Redesigning a minibinder against a DUF371 protein

The target is a DUF371 domain-containing protein from Thermoprotei.

Target sequence: MVFAMKVAMERVIAYGHPNVKATHRTTFEITKESWLTPRGDCIVGINASKSPREFNSELKDLLMKDNTLVIVVLLTENSYDYALGYGSSKLTLTDDTRSIFRKSNFTSPNTVAILMNKAAKDLRRDLIEDLKKGSRLDVIILALNPYIT

Starting binder: HHLTKKEAIEAYESATELAIKLFKRTKSDKLVYILFQLFLQFVYAESDEEVEEVEEKVEEVEEKLNDEKRKAFKEIIKELLKLVKKVKEKMKKN

A model of the two together, with the target as the first chain:
């Protein structure tokens, strides 16, 4: 058993919107903003209850490490999906508004996880159809450090 | 003893499916957190004594839950133990 294995998590509540398309090829995003135009093709949730700056300190500490496994669960009343990625020592988690999950290794103040195995276009379409109805979205962000290998 | 990268990802995906079921039935993110802690503790328990210690933690959690959450948690723990058995078998093979 690895003596210092740690688990942390955060639940963010957000809402869908008729303009959710979830067609972006490399990211998905939740935002505290209350609006979404059709140009926002990475956004899957608005009116988010938390931004990266507001995540609990245990989760932030783990997300900012290179060997952290990140699991993001997206739940509506009628559907769910999940995606896996990694933390990074380059993350700062300082953005006040946007939480972005990236397939690439690009980092920014709004980046939560990198090398994700899914972007917005990869998420289940029945989940996206629920979100187009304005459904409540529960986003559970889990971090595990170190992870089983 | 270890898993291949593919095997580890599959194990975490399976654990995530159990966590989703638990969350939908209990609406408790604390129980999701506890489920992942228990998963890791069971996988890395090497002796019968260590397994018994984790089982005692399961019982402590159950005692604090109301009847509906306890029923859901017990059902998910049974599935978790099946997953742990499969994971440990794969770890021994490697």
């Amino acid at each position: 058993m690895v003596f210092a294995m740690k688990v942390a998590m955060e639940r963010v509540i957000a809402y869908g919107h008729p303009n959710v398309k979830a067609t972006h090829r490399t990211t998905f995003e939740i935002t505290k903003e209350s609006w979404l135009t059709p140009r926002g093709d990475c956004i899957v949730g608005i009116n988010a209850s938390k931004s990266p700056r507001e995540f609990n300190s245990e989760l932030k500490d783990l997300l900012m490490k290179d060997n952290t496994l990140v699991i993001v669960v997206l739940l509506t009343e009628n559907s769910y999906d999940y995606a896996l990625g990694y933390g990074s020592s380059k993350l700062t988690l300082t953005d006040d508004t946007r939480s972005i999950f990236r397939k690439s290794n690009f980092t920014s103040p709004n980046t939560v996880a990198i090398l994700m195995n899914k972007a917005a276009k990869d998420l289940r379409r029945d989940l996206i159809e629920d979100l187009k109805k304005g459904s409540r979205l529960d986003v559970i962000i889990l971090a595990l450090n170190p992870y089983i290998t | 003893h270890h898993l291949t990268k593919k095997e580890a990802i599959e194990a975490y995906e399976s654990a995530t499916e159990l966590a989703i079921k638990l969350f939908k039935r209990t609406k408790s993110d604390k129980l999701v957190y506890i489920l992942f802690q228990l998963f890791l503790q069971f996988v890395y328990a090497e002796s019968d004594e260590e397994v018994e210690e984790v089982e005692e933690k399961v019982e402590e959690v159950e005692e604090k839950l109301n009847d509906e959450k306890r029923k859901a948690f017990k059902e998910i723990i049974k599935e978790l133990l099946k997953l742990v058995k499969k994971v440990k078998e794969k770890m021994k093979k490697n």

All structures and binding outcomes here are predictions from a computer model's assessment of the interface, not measurements.

Round 1. What happens on changing the binder's lysine 24 to phenylalanine and glutamate 60 to lysine?

Prediction: The pair is beneficial and becomes the reference, the best design so far, on which rounds build until one improves on it. In helix 1, Lys24 touches the target's Leu75, while Phe24 also reaches its Tyr80, plausibly a better hydrophobic fit. Position 60, in helix 3, has no stable contact, though neither change is tested alone.

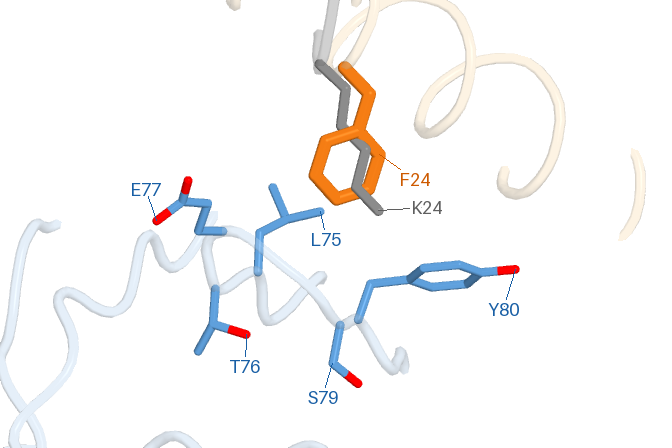
Lysine 24 (gray) to phenylalanine (orange), with target residues in blue, including Leu75 and Tyr80. These views use one predicted model apiece and draw its polar contacts as dashes; some don't hold up in repeat predictions, and the text doesn't count them.

Round 2. What about phenylalanine 36 to proline and leucine 40 to tryptophan, in helix 2?

Prediction: This is strongly deleterious. Pro36 keeps the target's Leu142 but loses its Ile71 and Leu144, Trp40 trades the target's Ile148 for Val7, and the binder shifts. Proline may distort the helix, and tryptophan may crowd the interface.

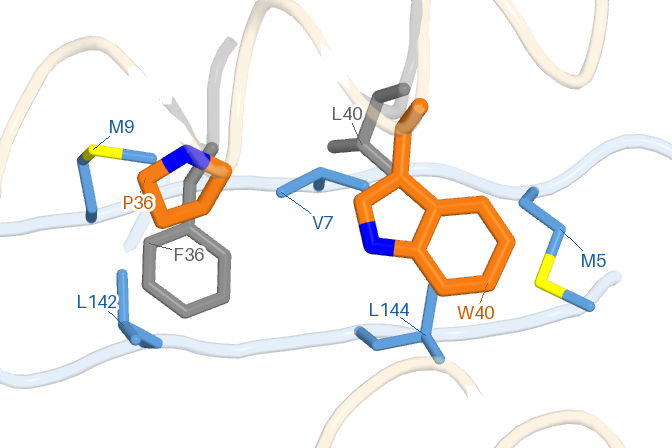
Leucine 40 to tryptophan and phenylalanine 36 to proline near target Met5, Leu142 and Leu144, with the old binder overlaid on the new pose.

Round 3. How do tyrosine 12 to phenylalanine and leucine 40 to isoleucine fare?

Prediction: They are highly deleterious together. Tyr12, in helix 1, lies against the target's Leu69, Ile71, Tyr147 and Ile148 and hydrogen-bonds to the Ile148 backbone. The binder moves, leaving Phe12 on target Leu144 and Ile40 on target Val7. The missing hydroxyl or the altered branching could be responsible.

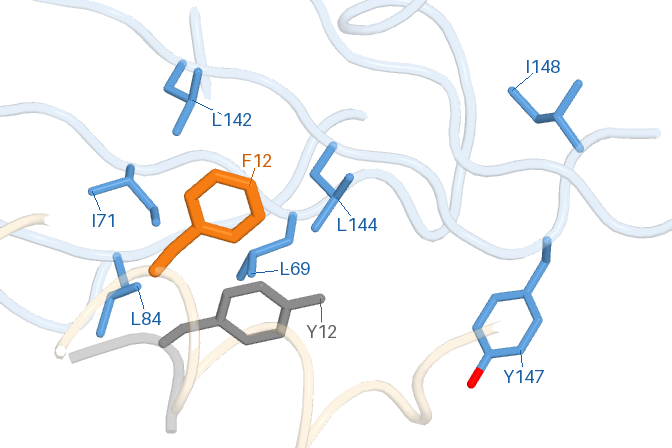
Tyrosine 12 to phenylalanine among target Leu69, Ile71, Leu144 and Ile148.

Round 4. What follows from threonine 16 to phenylalanine, glutamate 17 to leucine and lysine 30 to isoleucine?

Prediction: The effect is severely deleterious, and the binder cannot be placed reliably. In the reference, Thr16 sits against target Ile71 and Tyr82, Glu17 hydrogen-bonds to target Tyr80 and Tyr82, and Lys30 only grazes the target. Leucine cannot form those bonds, and a ring may not fit at 16.

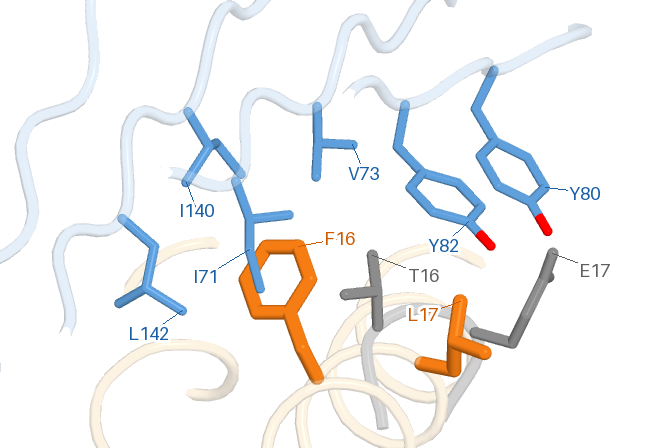
Threonine 16 to phenylalanine and glutamate 17 to leucine, with target Ile71, Tyr80 and Tyr82.

Round 5. And threonine 4 to valine, glutamate 13 to aspartate and valine 43 to threonine?

Prediction: These are strongly deleterious. The shorter Asp13 gains a hydrogen bond to target Tyr82 but no longer reaches Leu84, and the more polar Thr43 loses target Ile148. Position 4 has no lasting contact either way. Lost packing seems to outweigh the new bond.

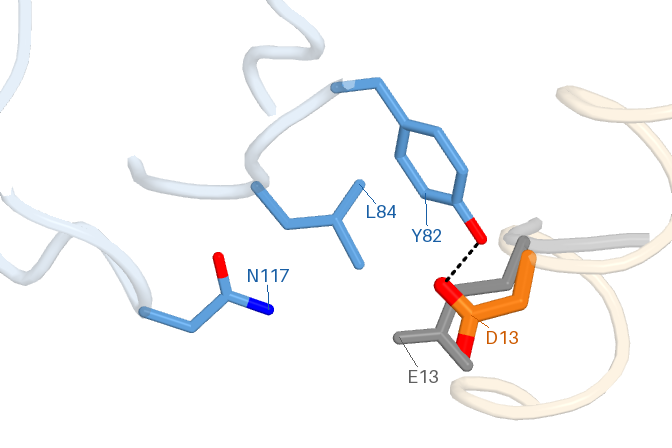
Glutamate 13 to aspartate beside target Tyr82 and Leu84.

Round 6. What do lysine 5 to glutamate and lysine 6 to arginine do?

Prediction: They are neutral and are not kept. Early in helix 1, residue 5 only brushes target Tyr86 with either charge, and residue 6 has no stable partner, which probably explains the tolerance.

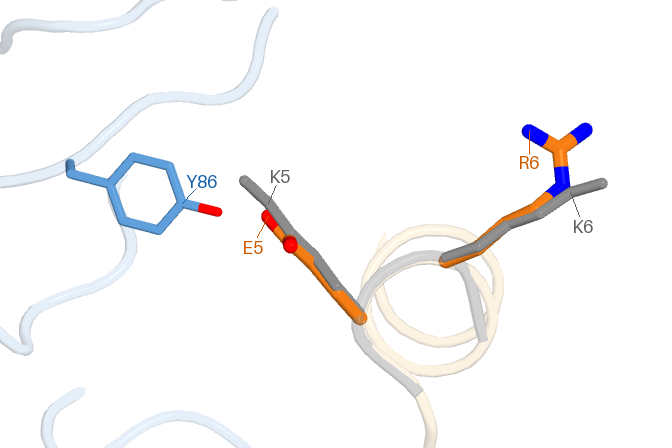
Lysine 5 to glutamate and lysine 6 to arginine, with target Tyr86.

Round 7. What comes of isoleucine 9 to leucine, phenylalanine 23 to histidine and phenylalanine 24 to leucine?

Prediction: The combination is deleterious. Ile9 rests on target Leu84, Phe23 on target Arg11, Leu75 and Ile140, and Phe24 on target Leu75 and Tyr80; their replacements make only glancing contact. The patch around Leu75 appears to prefer large hydrophobic rings.

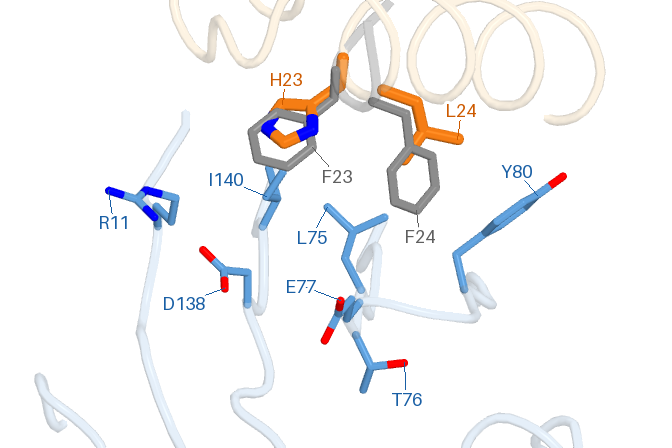
Phenylalanine 23 to histidine and phenylalanine 24 to leucine near target Leu75, Tyr80 and Ile140.

Round 8. How does the binder take tyrosine 12 to glutamine and isoleucine 20 to phenylalanine?

Prediction: The result is highly deleterious, with no dependable model of the complex. Glutamine removes the ring that lies against the target's Leu69 and Ile71. Ile20 fits among target Val73, Tyr80 and Tyr82, where phenylalanine may be too bulky.

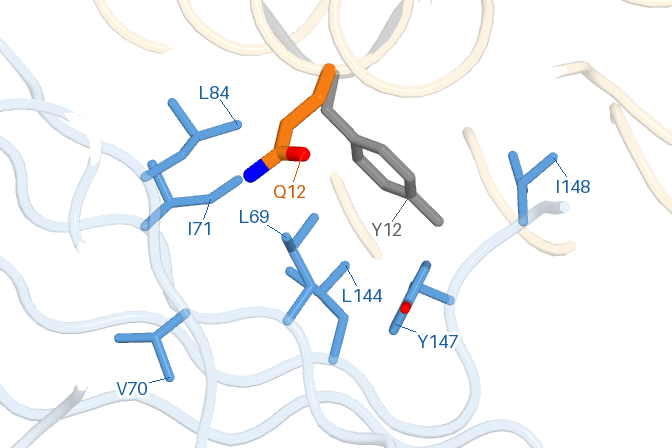
Tyrosine 12 to glutamine, overlaid on the earlier pose, with target Leu69, Ile71 and Ile148.

Round 9. What of alanine 8 to serine, tyrosine 33 to histidine and leucine 40 to glutamate?

Prediction: They are severely deleterious, leaving the binder's position uncertain. In the reference, Ala8 is marginal, Tyr33 covers target Val7 and Met9, and Leu40 meets target Met5, Leu144 and Ile148. Burying a charge among those nonpolar side chains is a likely cost.

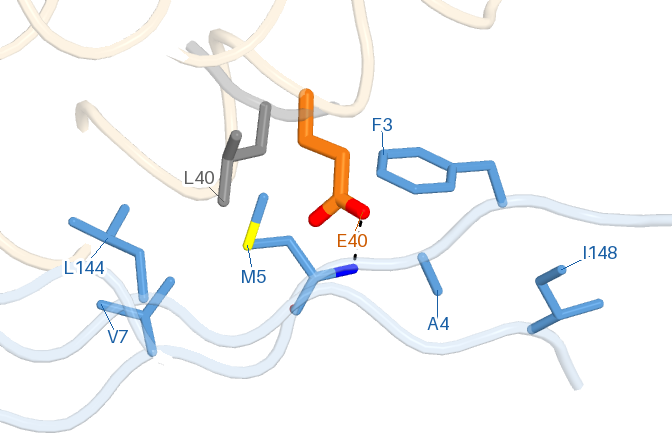
Leucine 40 to glutamate, with target Met5, Leu144 and Ile148.

Round 10. What is the effect of alanine 8 to arginine, tyrosine 44 to asparagine and valine 51 to isoleucine?

Prediction: It is deleterious. Tyr44 leans on the target's Met5 and Ile148, whereas the small, polar Asn44 merely skims its Phe3 and Met5. Arg8 and Ile51 make no steady contact. The binder's Tyr12 also loses its hydrogen bond, suggesting a looser hold on the target's C-terminal tail.

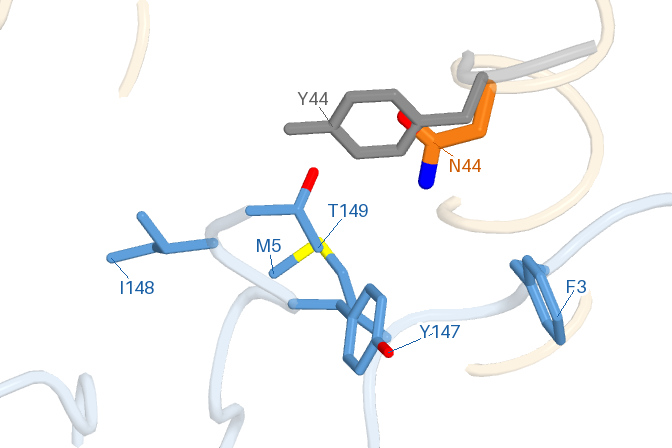
Tyrosine 44 to asparagine near target Phe3, Met5 and Ile148.

Round 11. How about isoleucine 9 to valine and phenylalanine 39 to tryptophan?

Prediction: This pair is deleterious. Val9, one carbon smaller, scarcely reaches target Leu84, and Trp39 gives up the contact Phe39 makes with target Ile148. Both remain hydrophobic, so shape probably matters.

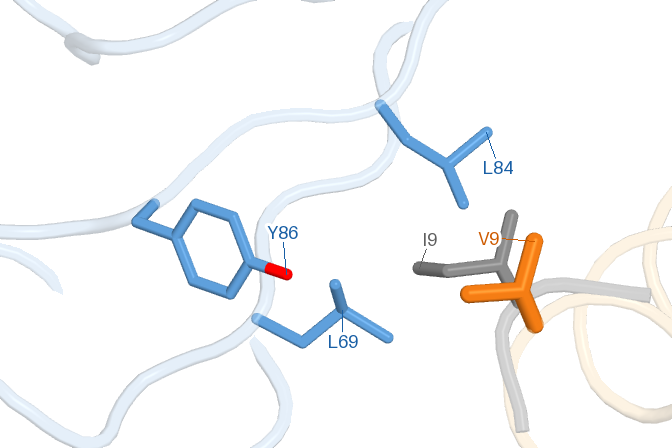
Isoleucine 9 to valine beside target Leu69, Leu84 and Tyr86.

Round 12. Where do threonine 4 to glutamine and glutamate 13 to phenylalanine lead?

Prediction: The outcome is strongly deleterious, and no convincing pose emerges. Thr4 has no stable partner, so suspicion falls on position 13. Flexible glutamate lies along the target's Tyr82 and Leu84, where a rigid ring may not fit.

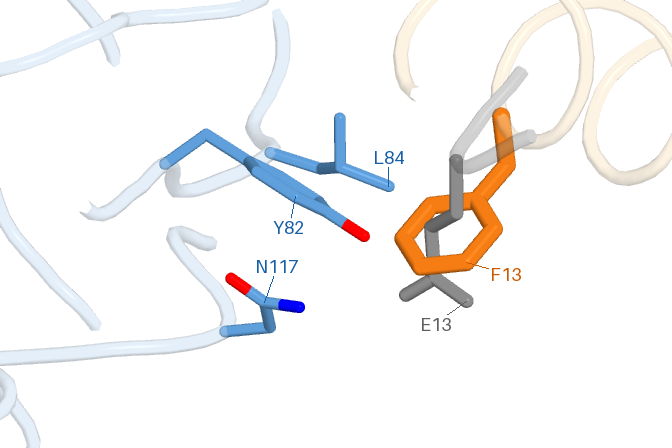
Glutamate 13 to phenylalanine, with target Tyr82, Leu84 and Asn117.

Round 13. What happens with leucine 3 to isoleucine and tyrosine 44 to aspartate?

Prediction: Together they are highly deleterious. Binder residue 3, in the opening loop, moves from target Ile148 to Phe3. Asp44 loses target Met5 and Ile148 and only grazes Tyr147. As with asparagine, a short polar group seems ill suited to this greasy surface.

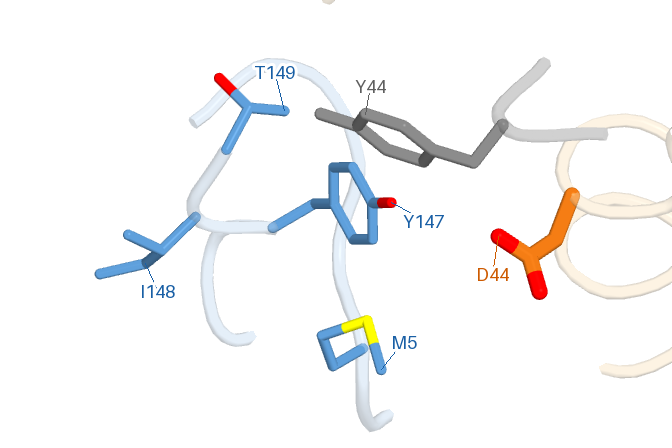
Tyrosine 44 to aspartate near target Met5, Tyr147 and Ile148.

Round 14. What about phenylalanine 23 to methionine, lysine 27 to leucine and phenylalanine 39 to tyrosine?

Prediction: The set is severely deleterious and gives no reliable pose. Methionine removes the ring spanning target Arg11, Leu75 and Ile140, a plausible cause. Lys27, in a loop, only brushes that arginine, and Phe39 touches target Ile148; their shares cannot be separated here.

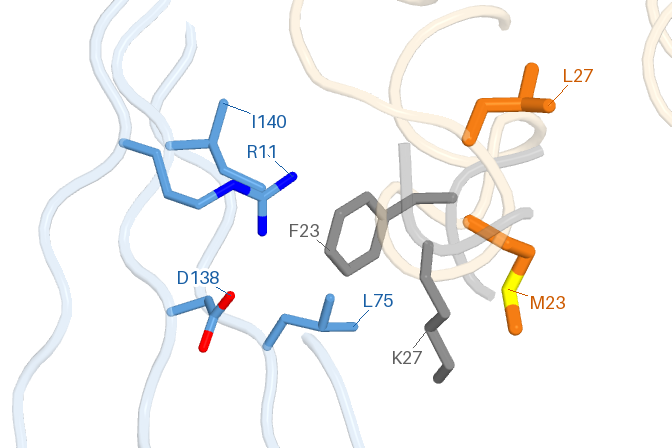
Phenylalanine 23 to methionine and lysine 27 to leucine, with target Arg11, Leu75 and Ile140.

Round 15. How do leucine 3 to serine, phenylalanine 23 to lysine and leucine 40 to valine fare?

Prediction: They are strongly deleterious, and the binder has no clear placement. In the reference, Leu3 and Leu40 both touch target Ile148, while Phe23 lies against target Arg11. The smaller side chains probably sacrifice packing, and lysine may repel the arginine.

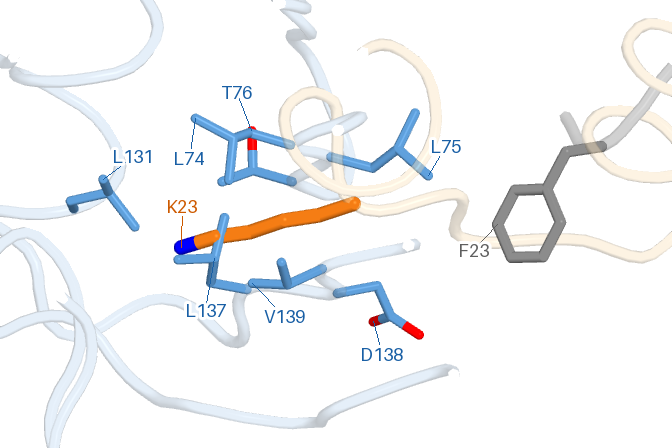
Phenylalanine 23 to lysine, overlaid on the earlier pose, with target Leu75 and Asp138.

Round 16. What follows from alanine 15 to leucine, glutamate 55 to leucine and glutamate 56 to lysine?

Prediction: The trio is beneficial and joins the reference. Neither position 15, in helix 1, nor 55 and 56, in helix 3, holds a target contact before or after, though the binder's Tyr12 regains target Leu144. The contacts explain little; the leucines might improve packing within the binder.

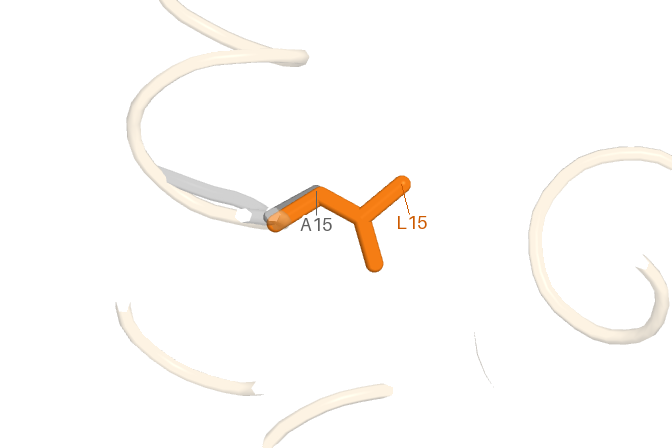
Alanine 15 to leucine, with no target residue near enough to show.

Round 17. And glutamate 13 to methionine with threonine 16 to proline?

Prediction: This is highly deleterious, with no trustworthy pose. Both original residues touch the target's Tyr82, with Glu13 also on its Leu84 and Thr16 on its Ile71. Proline probably disrupts helix 1 here, although methionine may contribute.

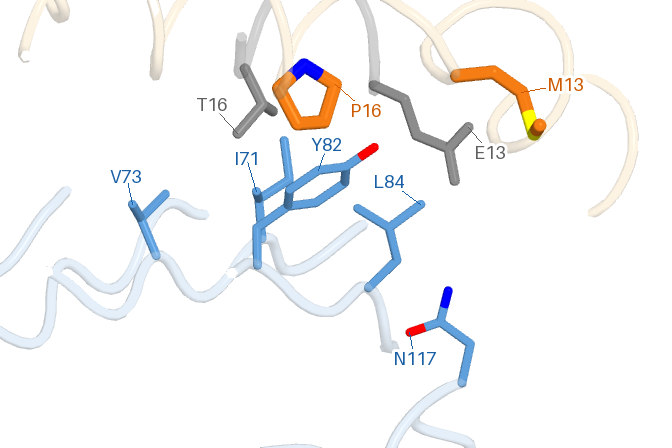
Threonine 16 to proline and glutamate 13 to methionine near target Ile71, Tyr82 and Leu84.

Round 18. What do phenylalanine 39 to tyrosine and glutamine 41 to glutamate do?

Prediction: They are beneficial, and both are kept. By now position 39 has no steady target contact with either ring, and Glu41 only just reaches target Val2. The binder's Ile9 gains target Leu69, while Tyr12 loses target Ile71 and Ile20 loses target Leu75, so the contacts offer no clear explanation. Tyr39 also appears in round 14, suggesting that the other changes cause that loss.

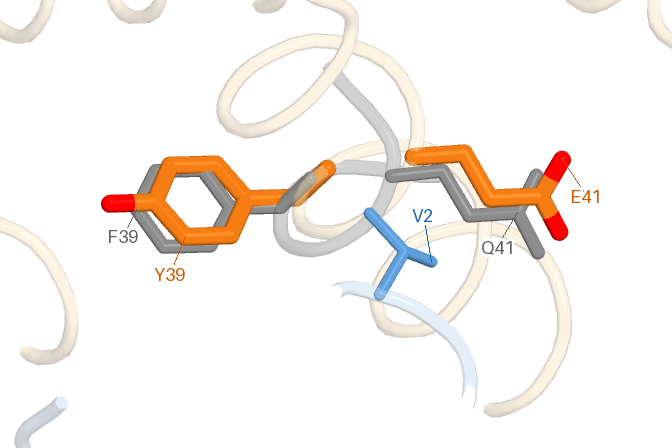
Glutamine 41 to glutamate and phenylalanine 39 to tyrosine, with target Val2.

The best design overall combines rounds 1, 16 and 18, carrying Leu15, Phe24, Tyr39, Glu41, Leu55, Lys56 and Lys60. Its interface is confidently modelled, and the full set of changes is predicted to be strongly beneficial relative to the start.

Final binder: HHLTKKEAIEAYESLTELAIKLFFRTKSDKLVYILFQLYLEFVYAESDEEVEEVLKKVEKVEEKLNDEKRKAFKEIIKELLKLVKKVKEKMKKN

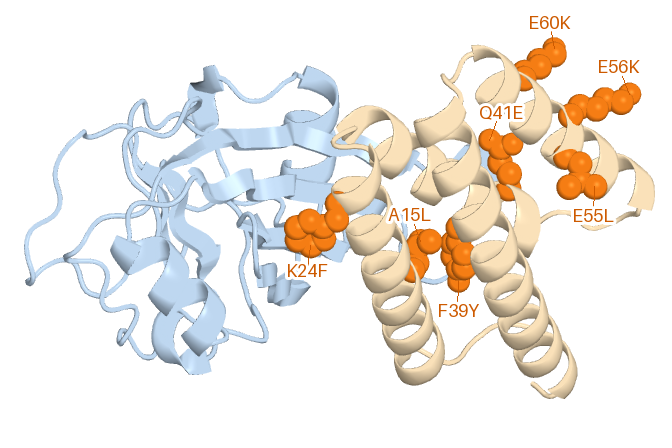
The final complex, with the target pale blue, the binder pale orange and side chains that differ from the start as orange spheres.

What does this target want from a binder?

The predictions favor two helices laying well-fitted, largely hydrophobic side chains across the target's strands. On helix 1, that means Ile9 and Tyr12 near target Leu69, compact Thr16 and Ile20 over target Ile71 and Val73, and aromatic rings at 23 and 24 around target Leu75. Glutamate suits position 13, reaching along target Tyr82 and Leu84, and position 17, hydrogen-bonding to target Tyr80.

On helix 2, the favored design keeps Tyr33, Phe36, Leu40 and Tyr44 on the nonpolar surface that includes target Met5, Val7, Met9, Leu142 and Leu144. Asp29 forms a salt bridge with target Arg11 and Val32 touches target Met9, though neither is varied.

The predictions disfavor proline in these helices, extra bulk at 13, 16 or 20, loss of the phenyl ring at 23, and small or charged replacements at 40 and 44. Even conservative swaps at the interface accompany losses, while gains come with a new ring at 24 and changes away from the main contacts. Since every round combines changes, these preferences for single positions remain inferences.